Stepwise substitutions in a nanobody designed against a DUF306 protein

The target was a DUF306 domain-containing protein from Paracoccaceae, or possibly one domain of it. The site comprised several strands and adjoining loops, with a mixture of aromatic, aliphatic, polar and acidic side chains.

Target sequence: MRPVFYAGIALGLAGNAWADASRFDGTYRINPDHQGCIVGEGDVVGAAFRIADGQLTSIESTCTLANPTNIRDMDAMLFDLECSGEGMEWSDRVFMMKKDDGSLLQVVDGMDFTYPPCTE

Starting nanobody sequence: QVQLQESGGGLVQAGGSLRLSCAASGNTPILFPMGWYRQAPGKEREFVAAIPLSKTTKYADSVKGRFTISRDNAKNTVYLQMNSLKPEDTAVYYCASLFLGYWGQGTQVTVSS

This is the structural model for those sequences.
Amino acid sequence: MRPVFYAGIALGLAGNAWADASRFDGTYRINPDHQGCIVGEGDVVGAAFRIADGQLTSIESTCTLANPTNIRDMDAMLFDLECSGEGMEWSDRVFMMKKDDGSLLQVVDGMDFTYPPCTE
Amino acid sequence: QVQLQESGGGLVQAGGSLRLSCAASGNTPILFPMGWYRQAPGKEREFVAAIPLSKTTKYADSVKGRFTISRDNAKNTVYLQMNSLKPEDTAVYYCASLFLGYWGQGTQVTVSS
């Protein structure tokens, strides 16, 4: 996925710390207090976001999970979320970790959020 | 239910100032960016200002130098300080969490000549 990584060209480069960002693939509830898993619609109870193919898709924005840093032994990575939506672009450095129950923990700028997985 | 509640709107004379607040209710994830949009009668909603978590603020050209967005994470609140108001700033102002798709109900700002 990254311009400088892997691609299976040099298997001897296993020392690259990037992990398969697909470990975070899934659909996650935005508000843990509300049931429902509706991706792509705003102003709804039960709204959700999806992570797939190196992209995080939310109701009003799409973000690329860029510049990954693996955090070994913690099922966690750091990313630049490079986002666009509604005519704006922005980026934030985020920590993401998959919890044992499948929830996604996100830490940004001293705050933490837990997003439960959508169970289908 | 997730709620963003705007306050601080009202009637003000041109050249005056108002400060808008956007408070998020209890269990609302406050992830970011947060922003302000406005909609004048008969017009489409337009961007005003945003504050991402990196705190590199962004403004529409029409309000740069006059409006300032800020946040207080301990109070779960985002502010819009509006100075040097003009009649063309008249609109309903909405607070939004764009990443999460939540919008407030809006607060009316009316700037008289």

All structures and binding effects described here were predicted by computation, and none was measured. Residues were numbered sequentially along each chain, without an antibody numbering scheme. Each step altered the binding loops (CDR1, CDR2 or CDR3) of the running best. This was initially the starting design, which could not be placed reliably on the target, so its residues had no assignable contacts.

In step 1, a variant was built with binder leucine 31 to valine in CDR1, proline 52 to tyrosine in CDR2 and phenylalanine 99 to tyrosine in CDR3. It was predicted to be the weaker binder. Its placement was also uncertain, leaving no contacts to explain the decline.

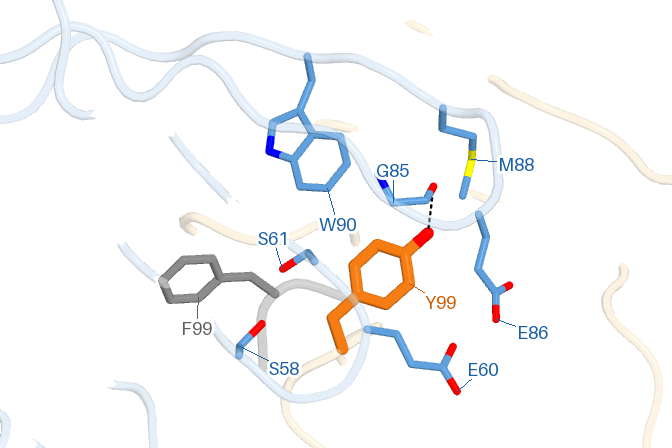
Binder phenylalanine 99 to tyrosine is shown with target Ser58, Glu60 and Trp90, with the old side chain gray, the new one orange and target residues blue. Dashes in these pictures mark polar contacts in a single prediction; the description keeps to bonds found in a majority of the models.

Step 2 changed binder isoleucine 30 to phenylalanine in CDR1 and leucine 98 to isoleucine in CDR3. Afterward, the binder was expected to bind about as before. Both positions stayed hydrophobic, no defined interface emerged, and the starting design was retained.

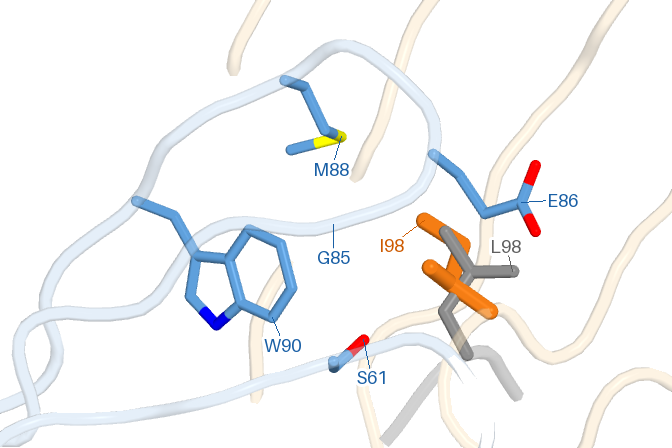
Binder leucine 98 to isoleucine is shown with target Glu86, Met88 and Trp90.

Step 3 introduced proline 33 to arginine into CDR1, and leucine 100 to arginine, glycine 101 to aspartate and tyrosine 102 to lysine into CDR3. The computed affinity was compromised. The added charges may have been costly to remove from water, but there was no dependable geometry to check this against.

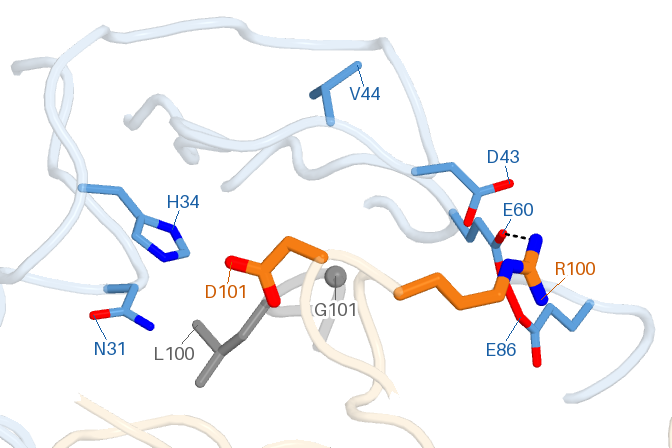
Binder leucine 100 to arginine and glycine 101 to aspartate are shown with target His34, Asp43 and Glu60, with the old binder overlaid on the new pose.

Step 4 combined binder leucine 31 to aspartate, proline 33 to glutamate, alanine 50 to asparagine and leucine 98 to lysine, spanning all three loops. Predicted binding was reduced. Each substitution made a nonpolar position polar or charged, a possible liability, although the complex remained undefined.

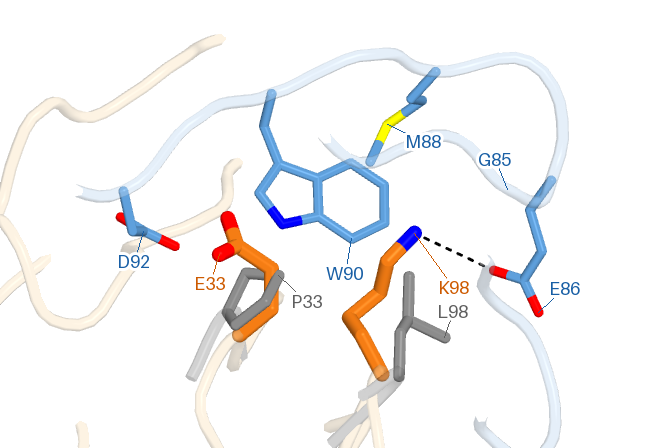
Binder leucine 98 to lysine and proline 33 to glutamate are shown with target Glu86, Trp90 and Asp92.

Step 5 changed serine 54 to leucine in CDR2 and phenylalanine 99 to arginine in CDR3. All told, the variant was modelled to bind more weakly. Without a trustworthy placement, neither the lost hydroxyl nor the exchange of a ring for a charge could be tied to the result.

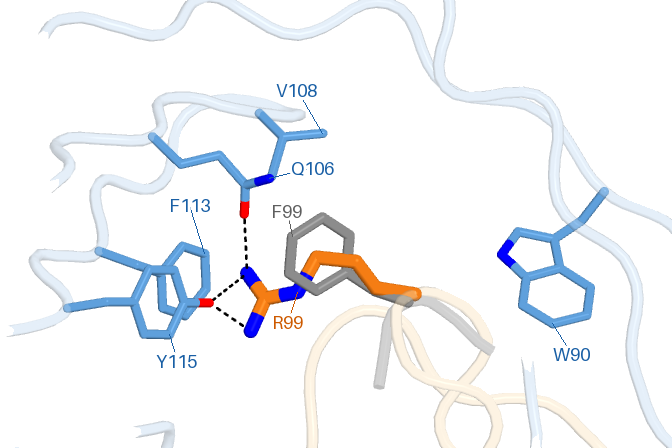
Binder phenylalanine 99 to arginine is shown with target Trp90, Gln106 and Phe113, with the old binder overlaid on the new pose.

The step 6 variant was built with binder leucine 31 to phenylalanine, alanine 50 to isoleucine, leucine 53 to tyrosine and glycine 101 to leucine. It was predicted to be neither stronger nor weaker. Extra bulk across the three loops left its orientation unsettled, and it was not kept.

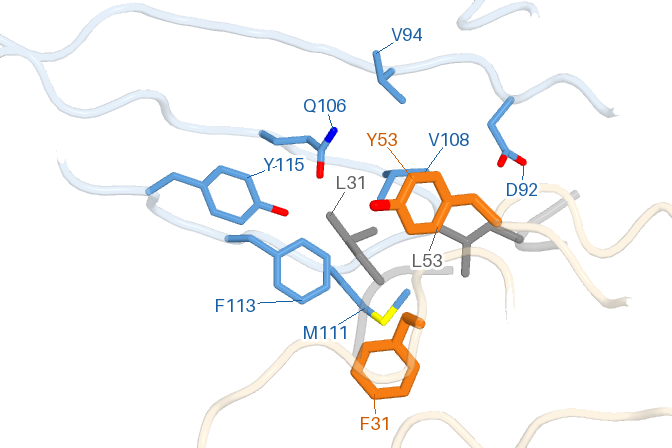
Binder leucine 53 to tyrosine and leucine 31 to phenylalanine are shown with target Val108, Met111 and Phe113.

Step 7 changed binder proline 33 to tyrosine, alanine 50 to valine and glycine 101 to threonine, one in each loop. After these substitutions, binding was expected to be much the same. Contacts again could not be assigned, and the starting design remained the running best.

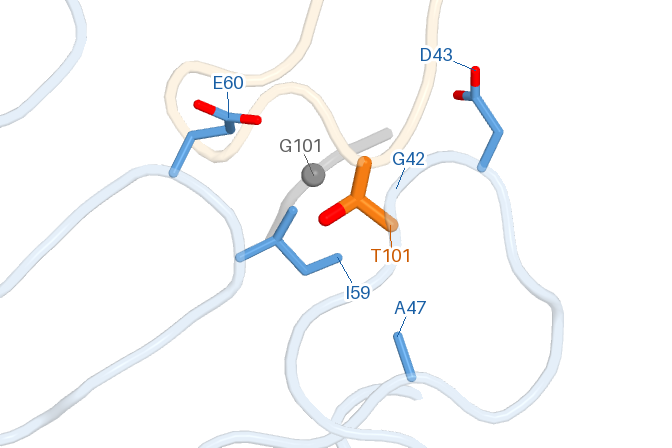
Binder glycine 101 to threonine is shown with target Asp43, Ile59 and Glu60.

Step 8 introduced phenylalanine 32 to tyrosine and proline 33 to leucine into CDR1, and phenylalanine 99 to methionine and leucine 100 to phenylalanine into CDR3. The computed affinity was improved, and the variant became the running best.

The binder now took a defined position. Its Tyr32 hydrogen-bonded to target Gln106 and lay against Tyr115, while its Leu33 and Met99 both rested on target Trp90. The Met99 backbone hydrogen-bonded to target Ser58 and the backbone of Glu60. Binder Phe100 contacted target Ile30, Phe49 and Ser58, and formed a main-chain hydrogen bond with Gly46. Nonpolar packing combined with directional backbone bonds probably fixed the loops in place, although no single substitution could be credited.

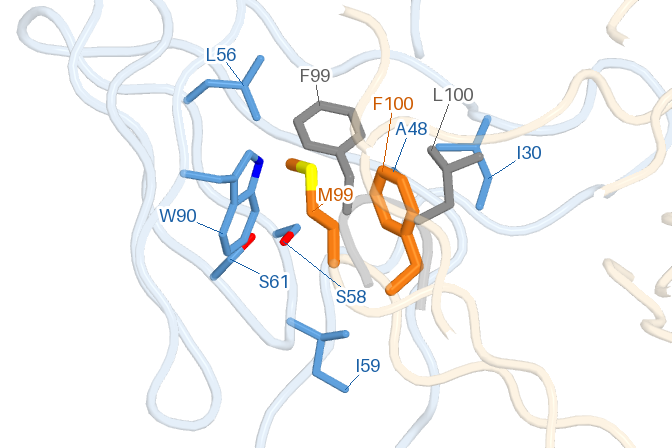
Binder phenylalanine 99 to methionine and leucine 100 to phenylalanine are shown with target Ile30, Ser58 and Trp90.

Step 9 changed leucine 53 to methionine and serine 54 to asparagine in CDR2. Leu53 had touched target Val108 and Phe113, and both backbones, along with the serine hydroxyl, had hydrogen-bonded to target Asp92. Predicted binding was improved, and both substitutions were carried forward.

The backbone bonds persisted. Met53 lay against target Asp92, Val108 and Met111, and Asn54 hydrogen-bonded to the backbone of target Ser91. Elsewhere, binder Asn27 and Leu31 gained packing, but binder Lys55 lost a salt bridge to target Asp109, and Met99 parted from target Glu60 and Trp90. The flexible methionine and longer amide may together have fitted well enough to outweigh those losses.

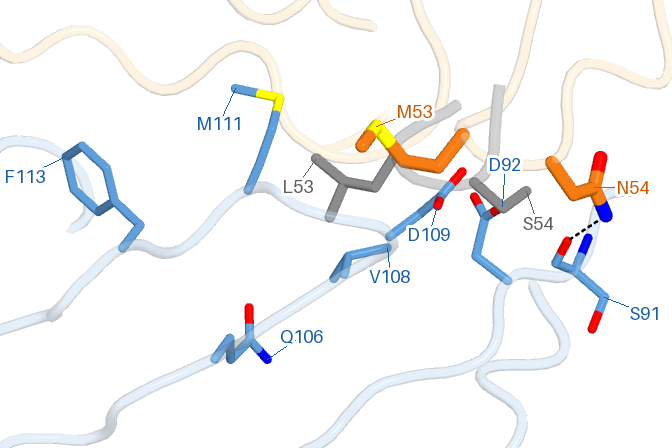
Binder leucine 53 to methionine and serine 54 to asparagine are shown with target Ser91, Asp92, Val108 and Met111.

Step 10 combined binder isoleucine 30 to alanine, leucine 31 to phenylalanine, leucine 33 to phenylalanine and phenylalanine 100 to isoleucine. The first two had both touched target Met111, Leu33 had met target Met88 and Trp90, and Phe100 had met target Ile30, Phe49 and Tyr115. Overall, the variant was modelled to bind far more weakly. It no longer had a reliable placement, perhaps because several packing residues changed shape at once.

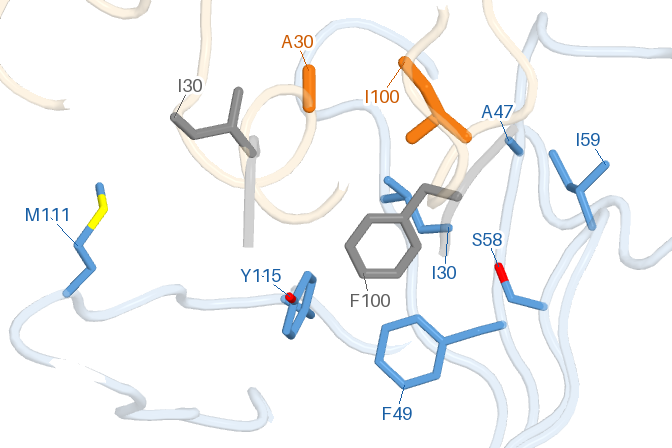
Binder phenylalanine 100 to isoleucine and isoleucine 30 to alanine are shown with target Ile30, Phe49, Met111 and Tyr115.

The step 11 variant carried binder alanine 50 to valine, methionine 53 to histidine and glycine 101 to histidine. Ala50 had grazed target Met88, Met53 had covered target Asp92, Val108 and Met111, and Gly101 had shared a backbone hydrogen bond with target Asp43. The variant was predicted to be much the weaker binder. Its contacts were indeterminate, but a polar ring may have been a poor replacement for either flexible methionine or compact glycine.

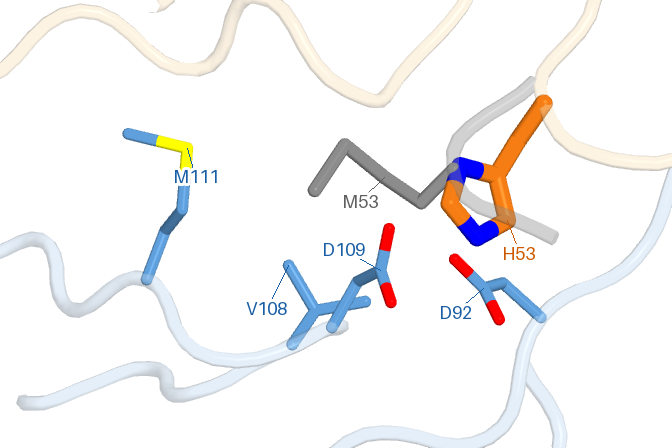
Binder methionine 53 to histidine is shown with target Asp92, Val108 and Met111.

Step 12 changed tyrosine 32 to asparagine and leucine 33 to tyrosine in CDR1. Tyr32 had sat among target Leu81, Asp92, Gln106 and Val108, hydrogen-bonding to Gln106, and Leu33 had touched target Met88 and Trp90. Afterward, the binder was expected to bind far more loosely. Asn32 touched only target Phe113, while Tyr33 met target Trp90 and Asp92, and binder Pro52 lost its contact with Trp90. The small amide probably could not fill the space the ring had occupied, though Tyr33 may have contributed.

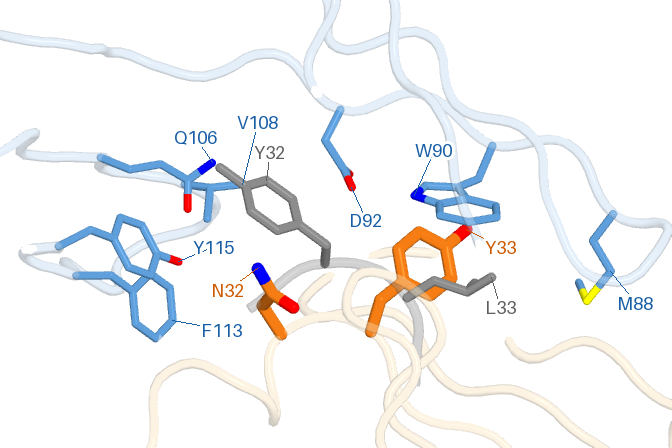
Binder tyrosine 32 to asparagine and leucine 33 to tyrosine are shown with target Trp90, Asp92, Gln106 and Phe113.

Step 13 introduced threonine 28 to isoleucine, proline 29 to aspartate, isoleucine 30 to leucine and glycine 101 to glutamine into the binder. Thr28 had brushed target Asn31, and Pro29 had rested on target Ile30 and Phe113. Binder Ile30 had touched target Met111, and Gly101 had bonded to target Asp43. The computed affinity was severely compromised, and the binding position became uncertain. A charge facing nonpolar residues at position 29 was one plausible cause.

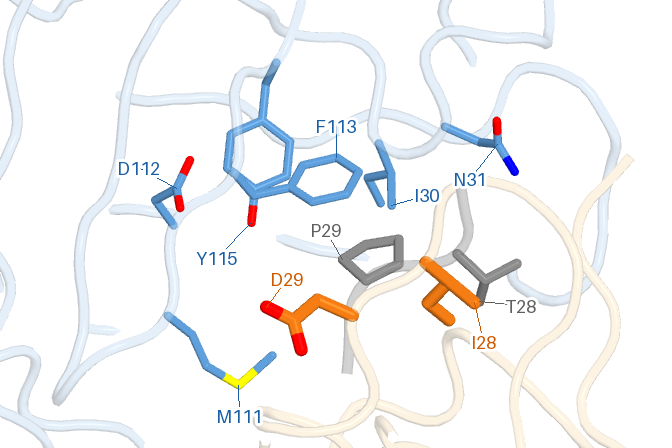
Binder proline 29 to aspartate and threonine 28 to isoleucine are shown with target Ile30, Asn31 and Phe113, with the variant overlaid on the earlier pose.

Step 14 combined binder isoleucine 30 to proline, tyrosine 32 to phenylalanine and leucine 98 to isoleucine. Binder Ile30 had touched target Met111, Tyr32 had hydrogen-bonded to target Gln106 beside Leu81 and Val108, and Leu98 had touched target Met88. Predicted binding was improved, and this variant became the running best.

Pro30 spanned target Val108, Met111 and Phe113. Phe32, restoring the starting residue, gave up the hydrogen bond but kept its packing partners and added target Val94. Ile98 lay against target Glu86. Binder Met99 regained target Trp90, while binder Asn27 and Leu31 lost some contacts. A ring without a hydroxyl may have suited the largely nonpolar pocket, and proline may have stiffened CDR1 favorably, but their effects were not separated.

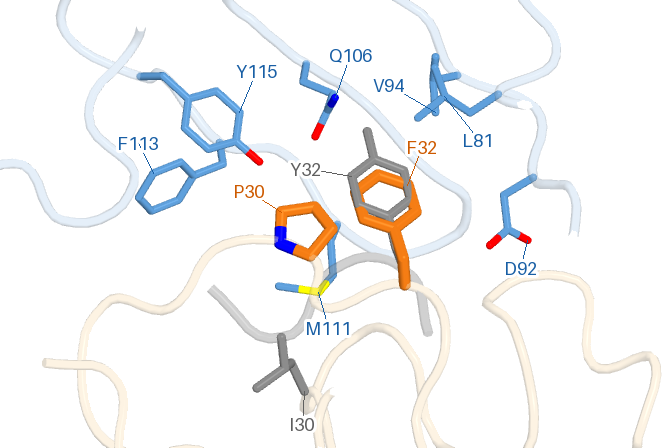
Binder tyrosine 32 to phenylalanine and isoleucine 30 to proline are shown with target Leu81, Val94, Gln106, Met111 and Phe113.

Step 15 changed phenylalanine 100 to valine and glycine 101 to alanine in CDR3. Phe100 had pressed against target Ile30 and Ser58, and Gly101 had only skimmed target Val45 and Glu60. All told, the variant was modelled to bind far more weakly. Val100 retained only target Ile30, Ala101 met target Glu60, and binder Pro29 lost target Phe113 and Tyr115. The shorter valine or the added methyl group may have shifted the binder enough to disturb CDR1.

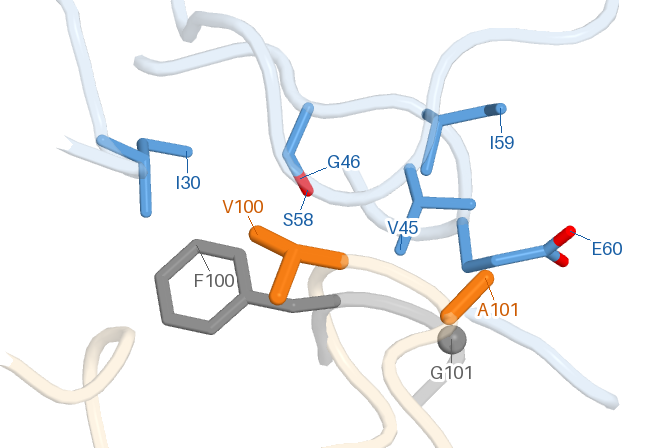
Binder phenylalanine 100 to valine and glycine 101 to alanine are shown with target Ile30, Ser58 and Glu60.

The step 16 variant was built with binder proline 29 to isoleucine, phenylalanine 32 to leucine and tyrosine 102 to tryptophan. Pro29 had touched target Ile30, Phe113 and Tyr115, Phe32 had filled the pocket at target Leu81 and Val94, and Tyr102 had hydrogen-bonded to the backbone of target Gly46. The variant was predicted to be by far the weaker binder. Ile29 met target Ile30 and Asn31, Leu32 merely grazed target Gln106, Val108 and Phe113, and Trp102 traded the hydrogen bond for contact with target Ile30 and Val45. As in step 12, an underfilled pocket was a likely contributor.

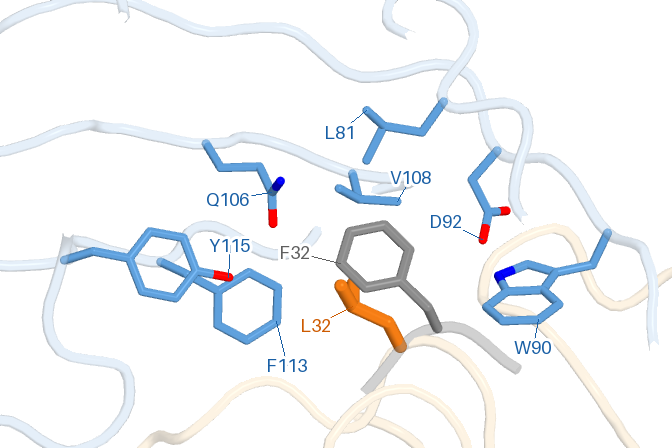
Binder phenylalanine 32 to leucine is shown with target Leu81, Gln106, Val108 and Phe113.

Step 17 changed binder leucine 33 to glycine and phenylalanine 100 to leucine. Leu33 had rested on target Met88 and Trp90, and Phe100 on target Ile30 and Ser58. After these substitutions, the binder was expected to bind much more loosely. Gly33 made no lasting contact, Leu100 reached only target Ile30, and binder Phe32 lost target Val94. New contacts elsewhere with target Glu86 and Met88 apparently did not make up for the missing side-chain volume.

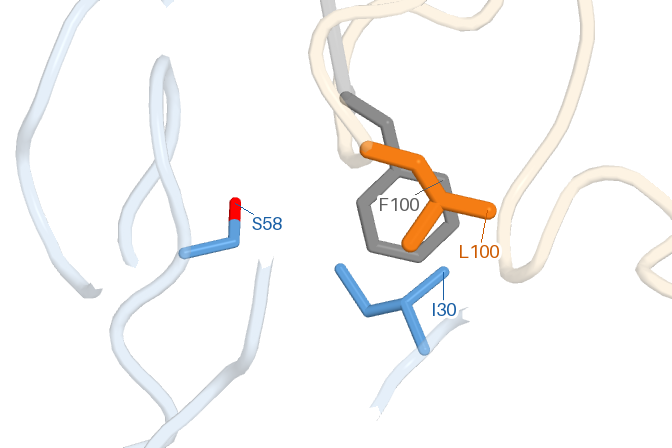
Binder phenylalanine 100 to leucine is shown with target Ile30 and Ser58.

Step 18 introduced proline 30 to asparagine, leucine 33 to phenylalanine and methionine 99 to lysine into the binder. Pro30 had covered target Val108, Met111 and Phe113, Leu33 had touched target Met88 and Trp90, and Met99 had lain against target Cys63 and Trp90. The computed affinity was greatly compromised, and no dependable complex remained. Polar groups may have been unfavorable on these nonpolar surfaces, or the ring at position 33 may have fitted poorly.

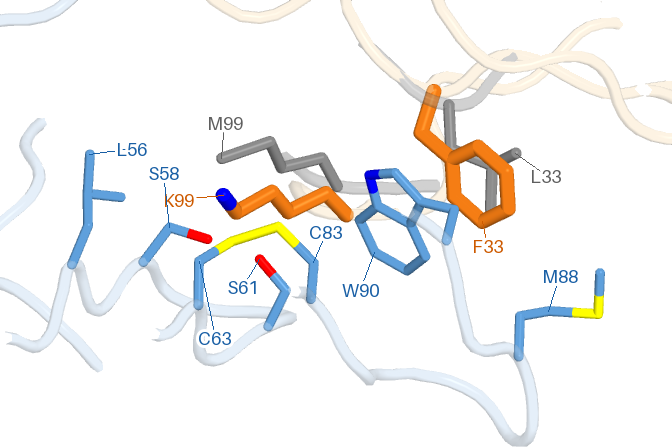
Binder methionine 99 to lysine and leucine 33 to phenylalanine are shown with target Cys63, Met88 and Trp90, with the variant overlaid on the earlier pose.

Step 19 combined binder proline 30 to glycine, isoleucine 98 to proline, glycine 101 to glutamine and tyrosine 102 to arginine. On the target, the old residues had respectively covered the Met111 patch, touched Glu86, brushed Val45 and Glu60, and bonded to Gly46. Predicted binding was sharply reduced. The variant could not be positioned reliably, so no contacts explained the loss, although exchanging prolines and glycines could have reshaped both loops.

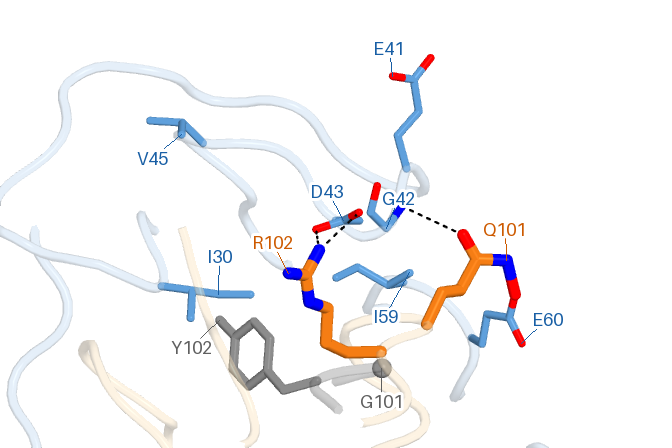
Binder glycine 101 to glutamine and tyrosine 102 to arginine are shown with target Asp43, Val45 and Glu60.

The best design overall came from step 14. It had a confidently modelled interface and was predicted to bind far better than the starting design, from which it differed by Pro30, Leu33, Met53, Asn54, Ile98, Met99 and Phe100.

Final nanobody sequence: QVQLQESGGGLVQAGGSLRLSCAASGNTPPLFLMGWYRQAPGKEREFVAAIPMNKTTKYADSVKGRFTISRDNAKNTVYLQMNSLKPEDTAVYYCASIMFGYWGQGTQVTVSS

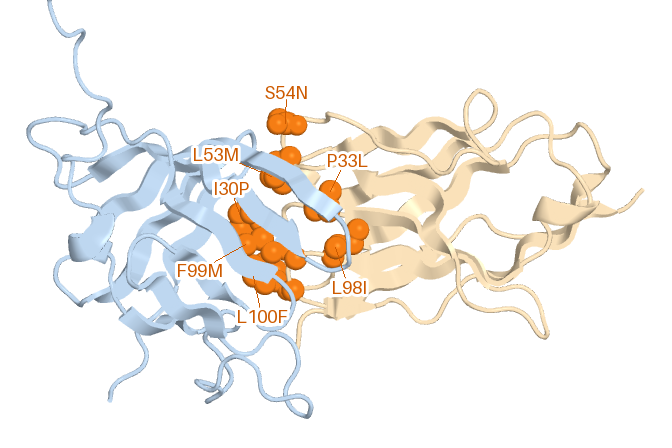
The final complex is shown with the target pale blue, the binder pale orange and the side chains that differ from the start as orange spheres.

The predictions favored closely fitted nonpolar side chains, supported by hydrogen bonds involving the backbone. In CDR1, this meant an aromatic ring at position 32, phenylalanine in the best design, among target Leu81, Val94, Gln106 and Val108. It also meant leucine at 33 against target Met88 and Trp90, and prolines at 29 and 30 around target Phe113. In CDR2, flexible Met53 and the amide of Asn54 suited the region around target Ser91, Asp92 and Met111. In CDR3, the favored residues were Met99 against target Cys63 and Trp90, with its backbone bonded to Ser58 and Ser61, then Phe100 against target Ile30, a glycine at 101, and Tyr102 bonded to target Gly46. Framework residues Phe47, Lys58, Asn73 and Asn76 added further contacts.

The predictions disfavored variants that shrank binder positions 32 or 100, replaced Leu33 with glycine or an aromatic ring, enlarged Gly101 once the interface had formed, or placed charges at 29 or 99. Hydrophobic bulk alone brought no predicted gain. Because every step combined substitutions, these preferences were better supported for groups of residues than for any single position.